Mutations in an antibody Fv against ribosomal protein bS6

The antibody covered a surface made of two helices and the neighbouring loops on small ribosomal subunit protein bS6 from Bifidobacterium longum. Acidic and basic side chains lay there among exposed leucines and open stretches of backbone. All structures and outcomes here were predicted by computer, and none was measured.

Target sequence: MMSAHKYELMFIADPELDERGLKKLTEQYLELVTKEGGSFDEPDYWGRRKLAYEIAGKTEGNYVVVKYTAEPATSDELDRVLNLNESVIRTKILRKG

Starting antibody: VH: EVQLQESGPSLVKPSQTLSLTCSVTGDSIGINYWSWIRKFPGNKLEYMGYIDKRGDTLYHPSLKSRISITRDTSKNQHYLQLSSVTTEDTATYYCANGRNNYWGEGTLVTVSA VL: DIVLTQSPATLSVTPGDSVSLSCRASQSVDVFLHWYQQKSHESPRLLIKYASKLLSGIPSRFSGSGSGTDFTLSINSVETEDFGMYFCQQSLTLPRTFGGGTKLEIK

Numbering runs sequentially along each chain and follows no antibody scheme. Antibody residues are marked heavy-chain or light-chain, and all others belong to the target. Each mutant was compared with its parent, the best design up to that point.

1. Heavy-chain N32S with light-chain Y50L came out far behind in the prediction. Heavy-chain Asn32 had hydrogen-bonded to the Ile89 backbone, while light-chain Tyr50 had bonded to Asp14 and Ser87 and lain against Glu16 and Leu17. Leucine has neither the hydroxyl nor the flat ring for that role. The mutant could not be placed reliably on the target, so its contacts were unknown, and the starting design remained the parent.

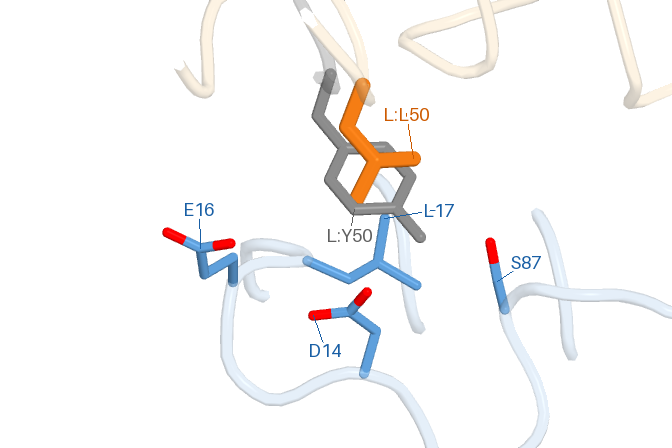
Light-chain Y50L beside Asp14, Glu16, Leu17 and Ser87, with the old side chain gray, the new one orange and the target's residues blue. Dashes in these pictures mark polar contacts in a single prediction; the text follows the consensus of the predictions, so the two can differ.

2. With heavy-chain D52N and light-chain S91G, predicted affinity was higher. In CDR-H2, heavy-chain Asn52 kept the aspartate's contact with Leu84 and added a hydrogen bond to the Asn83 backbone. An amide can donate to a backbone carbonyl where a carboxylate cannot, a plausible source of the gain. Light-chain position 91 only grazed Glu86 before and after, and heavy-chain Arg99 lost its salt bridge to Asp14. Both mutations were carried forward.

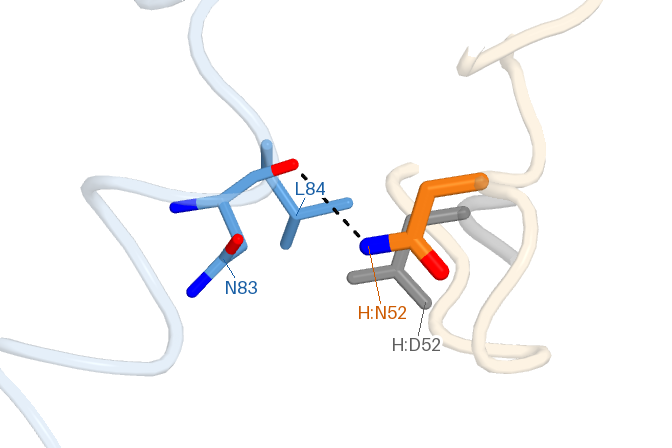
Heavy-chain D52N next to Asn83 and Leu84.

3. Heavy-chain Y33S and light-chain D30S left predicted affinity about the same. The small serine in CDR-H1 gave up the tyrosine's packing against Glu86, whereas light-chain Ser30 still touched Lys24. Heavy-chain Arg99 regained its salt bridge to Asp14, perhaps offsetting several lost contacts. The parent was kept.

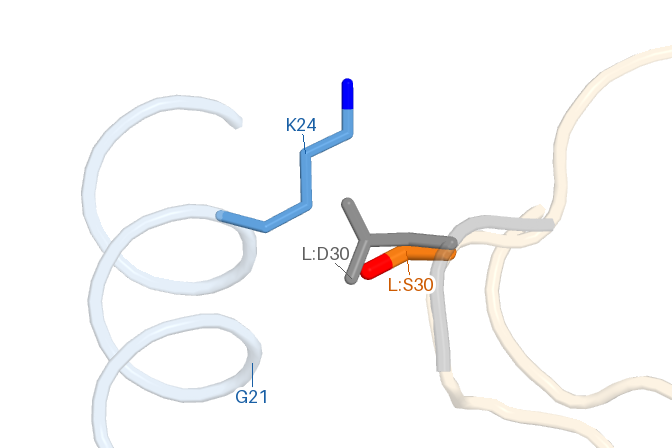
Light-chain D30S near Gly21 and Lys24.

4. The mutant carrying heavy-chain I29R, Y33R and N52L ranked lower. Heavy-chain Arg33 hydrogen-bonded along the backbone from Asn83 to Glu86, but heavy-chain Leu52 could only rest against Asn83 and Leu84, without the amide's bond. Heavy-chain position 29 stayed marginal. The new bonds may not have repaid that loss and the cost of taking a charged group out of water. None of these mutations was retained.

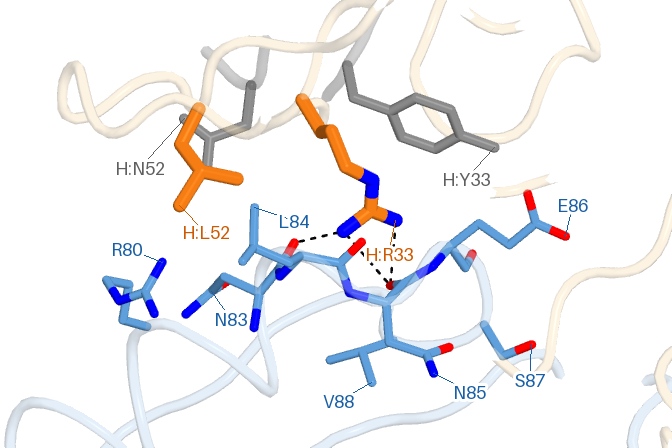
Heavy-chain Y33R and N52L with Arg80 and the stretch from Asn83 to Val88.

5. For light-chain Y50K and R96H, the predicted effect was strongly negative, and the pair was dropped. They removed the CDR-L2 ring from the Asp14 loop and the CDR-L3 arginine that had paired with Glu86. No trustworthy binding pose emerged. As in mutant 1, loss of the tyrosine was a likely cause, although lysine might have seemed well suited to an acidic loop.

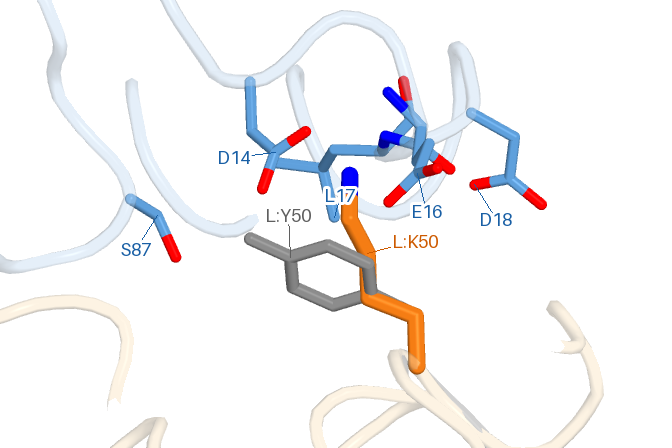
Light-chain Y50K, laid onto the parent's pose, near Asp14, Glu16, Leu17, Asp18 and Ser87.

6. Heavy-chain Y50L and L58F, together with light-chain Y50R, ranked far lower. Light-chain Arg50 formed a salt bridge with Glu16 but reproduced none of the tyrosine's hydrogen bonds or packing. Heavy-chain Leu50 still touched Leu84 without bonding to its backbone, and heavy-chain Phe58 hardly reached it. With both patches disturbed the cause was uncertain, though a charge pair again seemed a poor substitute for the light-chain ring. The parent stood.

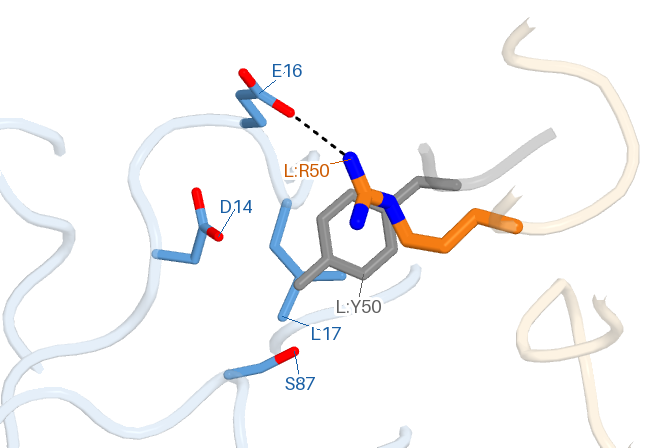
Light-chain Y50R among Asp14, Glu16, Leu17 and Ser87.

7. Heavy-chain N32D plus light-chain K53H came out ahead in the prediction and became the parent. In CDR-L2, light-chain His53 settled against Glu16, which the lysine had only brushed, and a compact ring may have fitted there better than a flexible chain. Heavy-chain Arg54 also gained a hydrogen bond to Asn83. Heavy-chain Asp32 lost the bond to the Ile89 backbone, which was therefore dispensable in this combination.

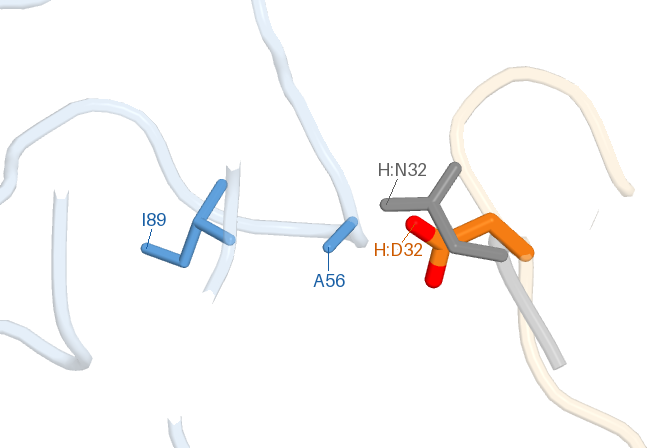
Heavy-chain N32D near Ala56 and Ile89.

8. Predicted affinity was higher with heavy-chain I31D, Y50P and R54Q, and all three were carried forward. Heavy-chain Pro50 gave up the tyrosine's packing and backbone bond at Leu84. Heavy-chain Gln54 lost the arginine's links to Asp79 and Asn83, and heavy-chain Asp31 made no lasting contact. These losses did not explain the gain. Nearby, however, heavy-chain Tyr33 bonded to the Glu86 backbone and heavy-chain Asn52 packed against Leu84, so removing bulk may have let them seat better.

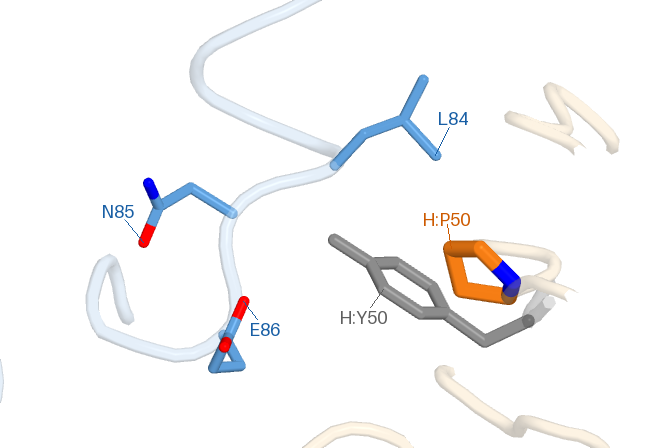
Heavy-chain Y50P beside Leu84, Asn85 and Glu86.

9. Combining heavy-chain P50Y with light-chain L92F gave much lower predicted affinity. The restored tyrosine only skimmed Leu84 and Glu86, and heavy-chain Arg99 lost its bond to the Glu86 backbone. In CDR-L3, light-chain Phe92 kept the backbone bond to Gln28 but shifted its packing from Lys24 to Gln28, while light-chain Phe32 also left Lys24. Either larger side chain could have unsettled the fit, and neither was kept.

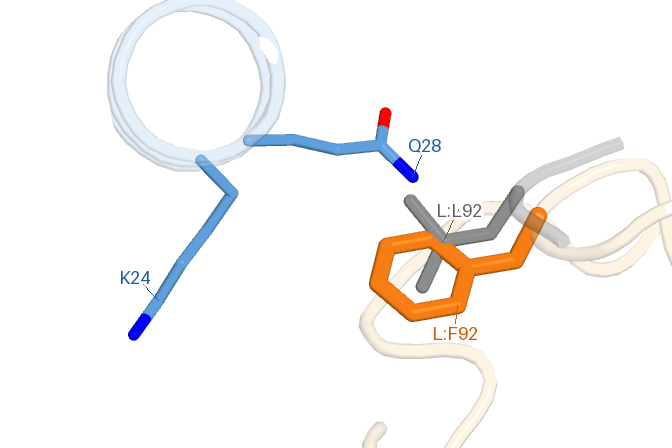
Light-chain L92F with Lys24 and Gln28.

10. Heavy-chain P50Y and G98L came out behind in the prediction. The tyrosine did lie against Leu84 this time, but heavy-chain Asn52 and Asp56 no longer did, as though the ring had displaced them. In CDR-H3, heavy-chain Leu98 found no stable contact where glycine had been just within reach of Glu86. The parent was unchanged.

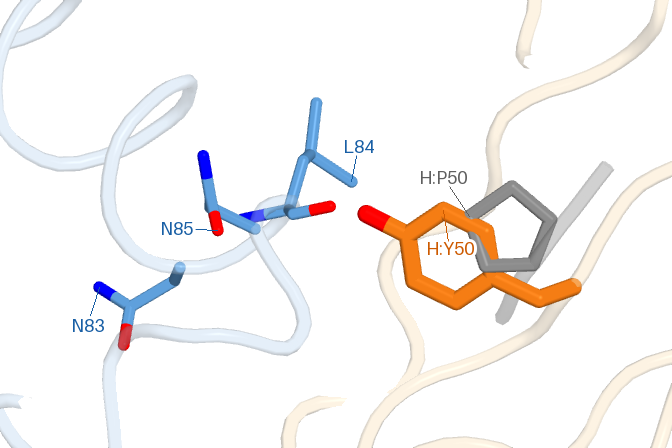
Heavy-chain P50Y near Asn83, Leu84 and Asn85.

11. Two reversions, heavy-chain P50Y and light-chain H53K, had a strongly negative predicted effect and were discarded. The lysine lost the histidine's close contact with Glu16, and the tyrosine made little contact of its own. Heavy-chain Asn52 and Arg99 lost their backbone bonds to Asn83 and Glu86, respectively. This fitted a preference for proline and histidine without separating their contributions.

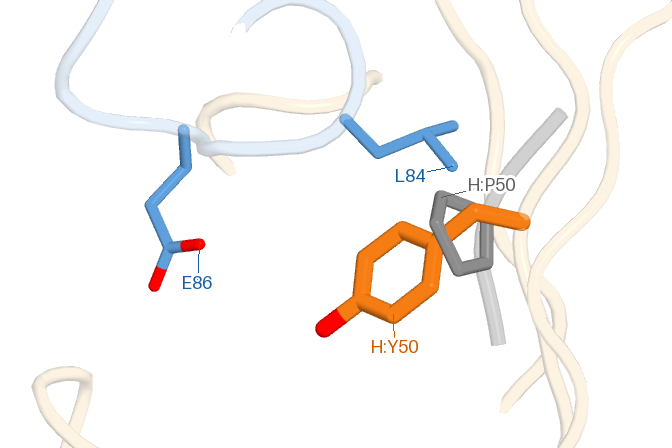
Heavy-chain P50Y beside Leu84 and Glu86.

12. Heavy-chain P50Y and D56E with light-chain R96K ranked far lower than the parent, which was retained. The longer heavy-chain Glu56 still touched Arg80 but no longer Leu84, and the tyrosine scarcely met Leu84. Light-chain Lys96 preserved the salt bridge to Glu86. These modest contact changes did not account for so large a drop.

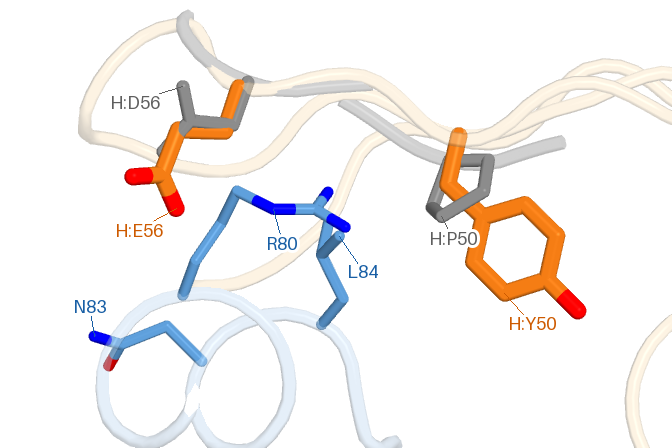
Heavy-chain D56E and P50Y with Arg80, Asn83 and Leu84.

13. With just heavy-chain P50Y and light-chain R96K, predicted affinity was again much lower, so heavy-chain D56E was not needed for such a drop. The tyrosine packed against Leu84 and bonded to its backbone, and the lysine still paired with Glu86. The contacts looked sound and offered no explanation. Neither mutation was adopted.

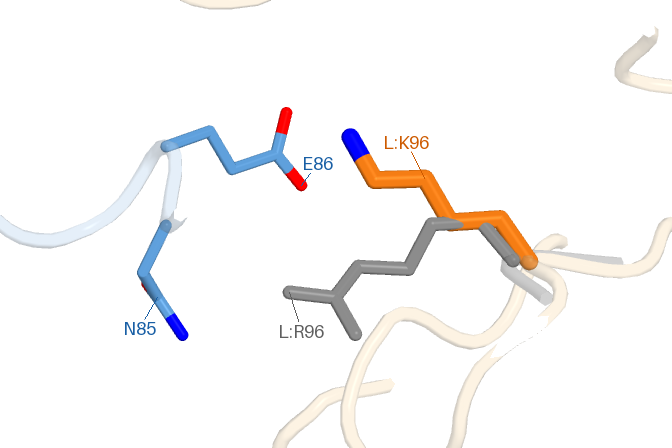
Light-chain R96K next to Asn85 and Glu86.

14. Heavy-chain I29V and G98L made no appreciable difference in the prediction, and the parent stayed. Neither new side chain held a contact with the target. Heavy-chain Tyr33 exchanged its bond to the Glu86 backbone for packing on Leu84. The apparent tolerance of heavy-chain G98L pointed to P50Y as the likelier liability in mutant 10.

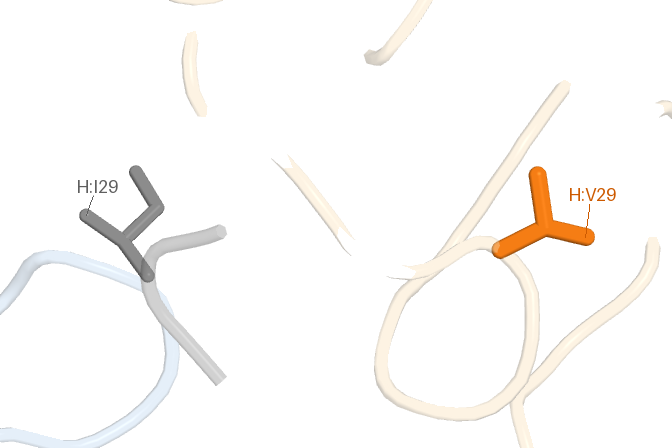
Heavy-chain I29V, with the parent laid onto the new pose and no target residue close enough to be drawn.

15. Restoring two starting residues through heavy-chain P50Y and Q54R had a negative predicted effect. The tyrosine recovered its packing and backbone bond at Leu84, and the arginine its salt bridge to Asp79, while heavy-chain Arg99 stopped packing against Glu86. The recovered contacts did not make a better design, and the parent was kept. Since heavy-chain Asp31 was still present, it was unlikely to explain the whole gain in mutant 8.

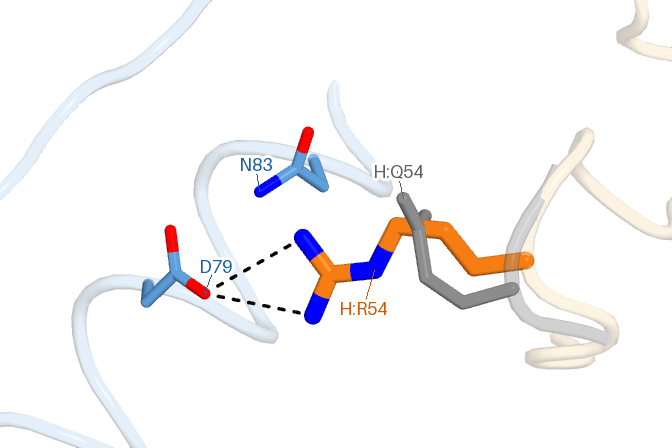
Heavy-chain Q54R with Asp79 and Asn83.

16. Heavy-chain I29T with light-chain R96S ranked about level with the parent and was not taken up. The threonine gained contact with Gly57, while the serine abandoned the salt bridge to Glu86. Backbone hydrogen bonds appeared from heavy-chain Gly98 to Glu86 and from heavy-chain Arg99 to Lys58, possibly compensating. The salt bridge thus seemed replaceable, which cast further suspicion on light-chain Y50K in mutant 5.

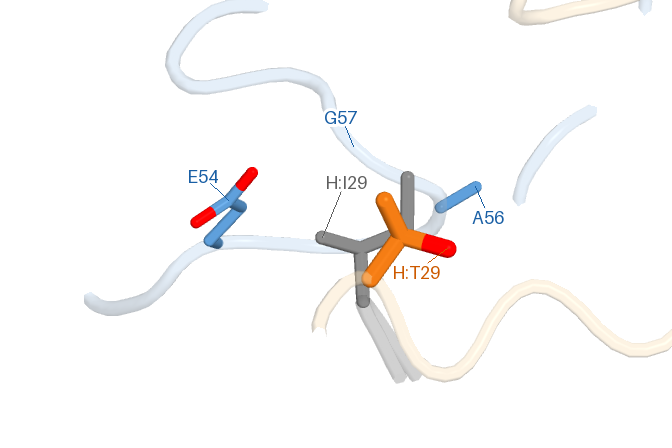
Heavy-chain I29T near Glu54, Ala56 and Gly57.

The best design overall was mutant 8, which ranked far higher than the start and had a confidently modelled interface. It carried heavy-chain I31D, N32D, Y50P, D52N and R54Q, and light-chain K53H and S91G.

Final antibody: VH: EVQLQESGPSLVKPSQTLSLTCSVTGDSIGDDYWSWIRKFPGNKLEYMGPINKQGDTLYHPSLKSRISITRDTSKNQHYLQLSSVTTEDTATYYCANGRNNYWGEGTLVTVSA VL: DIVLTQSPATLSVTPGDSVSLSCRASQSVDVFLHWYQQKSHESPRLLIKYASHLLSGIPSRFSGSGSGTDFTLSINSVETEDFGMYFCQQGLTLPRTFGGGTKLEIK

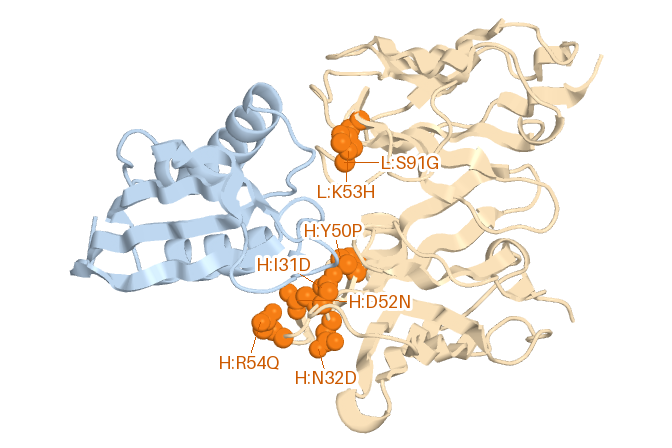
The whole final complex, with the target pale blue, the antibody pale orange and the side chains that differ from the start as orange spheres.

On the light-chain side, the predictions favored rings against the Asp14 loop and the adjoining helix. Light-chain Tyr50 offered both a flat face for Glu16 and Leu17 and hydrogen bonds to Asp14 and Ser87. Every mutant replacing it, whether with leucine, lysine or arginine, fell far behind, though each carried other mutations too. Light-chain His53 lay against Glu16, light-chain Phe32 covered Leu17, Gly21, Lys24 and Leu25, and light-chain Leu92 met Lys24 and Gln28. Light-chain Asp30 and Lys49 supplied matching charges for Arg20 and Asp14.

On the heavy-chain side, the predictions favored hydrogen-bond donors for the target's backbone and compact side chains around Leu84. Heavy-chain Asn52 bonded to Asn83, heavy-chain Tyr33 and Arg99 engaged Glu86, and heavy-chain Asp56 and Leu58 packed against Leu84. Proline was preferred at heavy-chain position 50, where every mutant restoring tyrosine ranked lower, always alongside other changes. Heavy-chain Tyr33 and light-chain Arg96 could each be exchanged for serine in a double mutant at no clear predicted cost.

The changes to avoid, by these predictions, were removing light-chain Tyr50, putting the ring back at heavy-chain position 50, and giving up a good fit merely to add a salt bridge.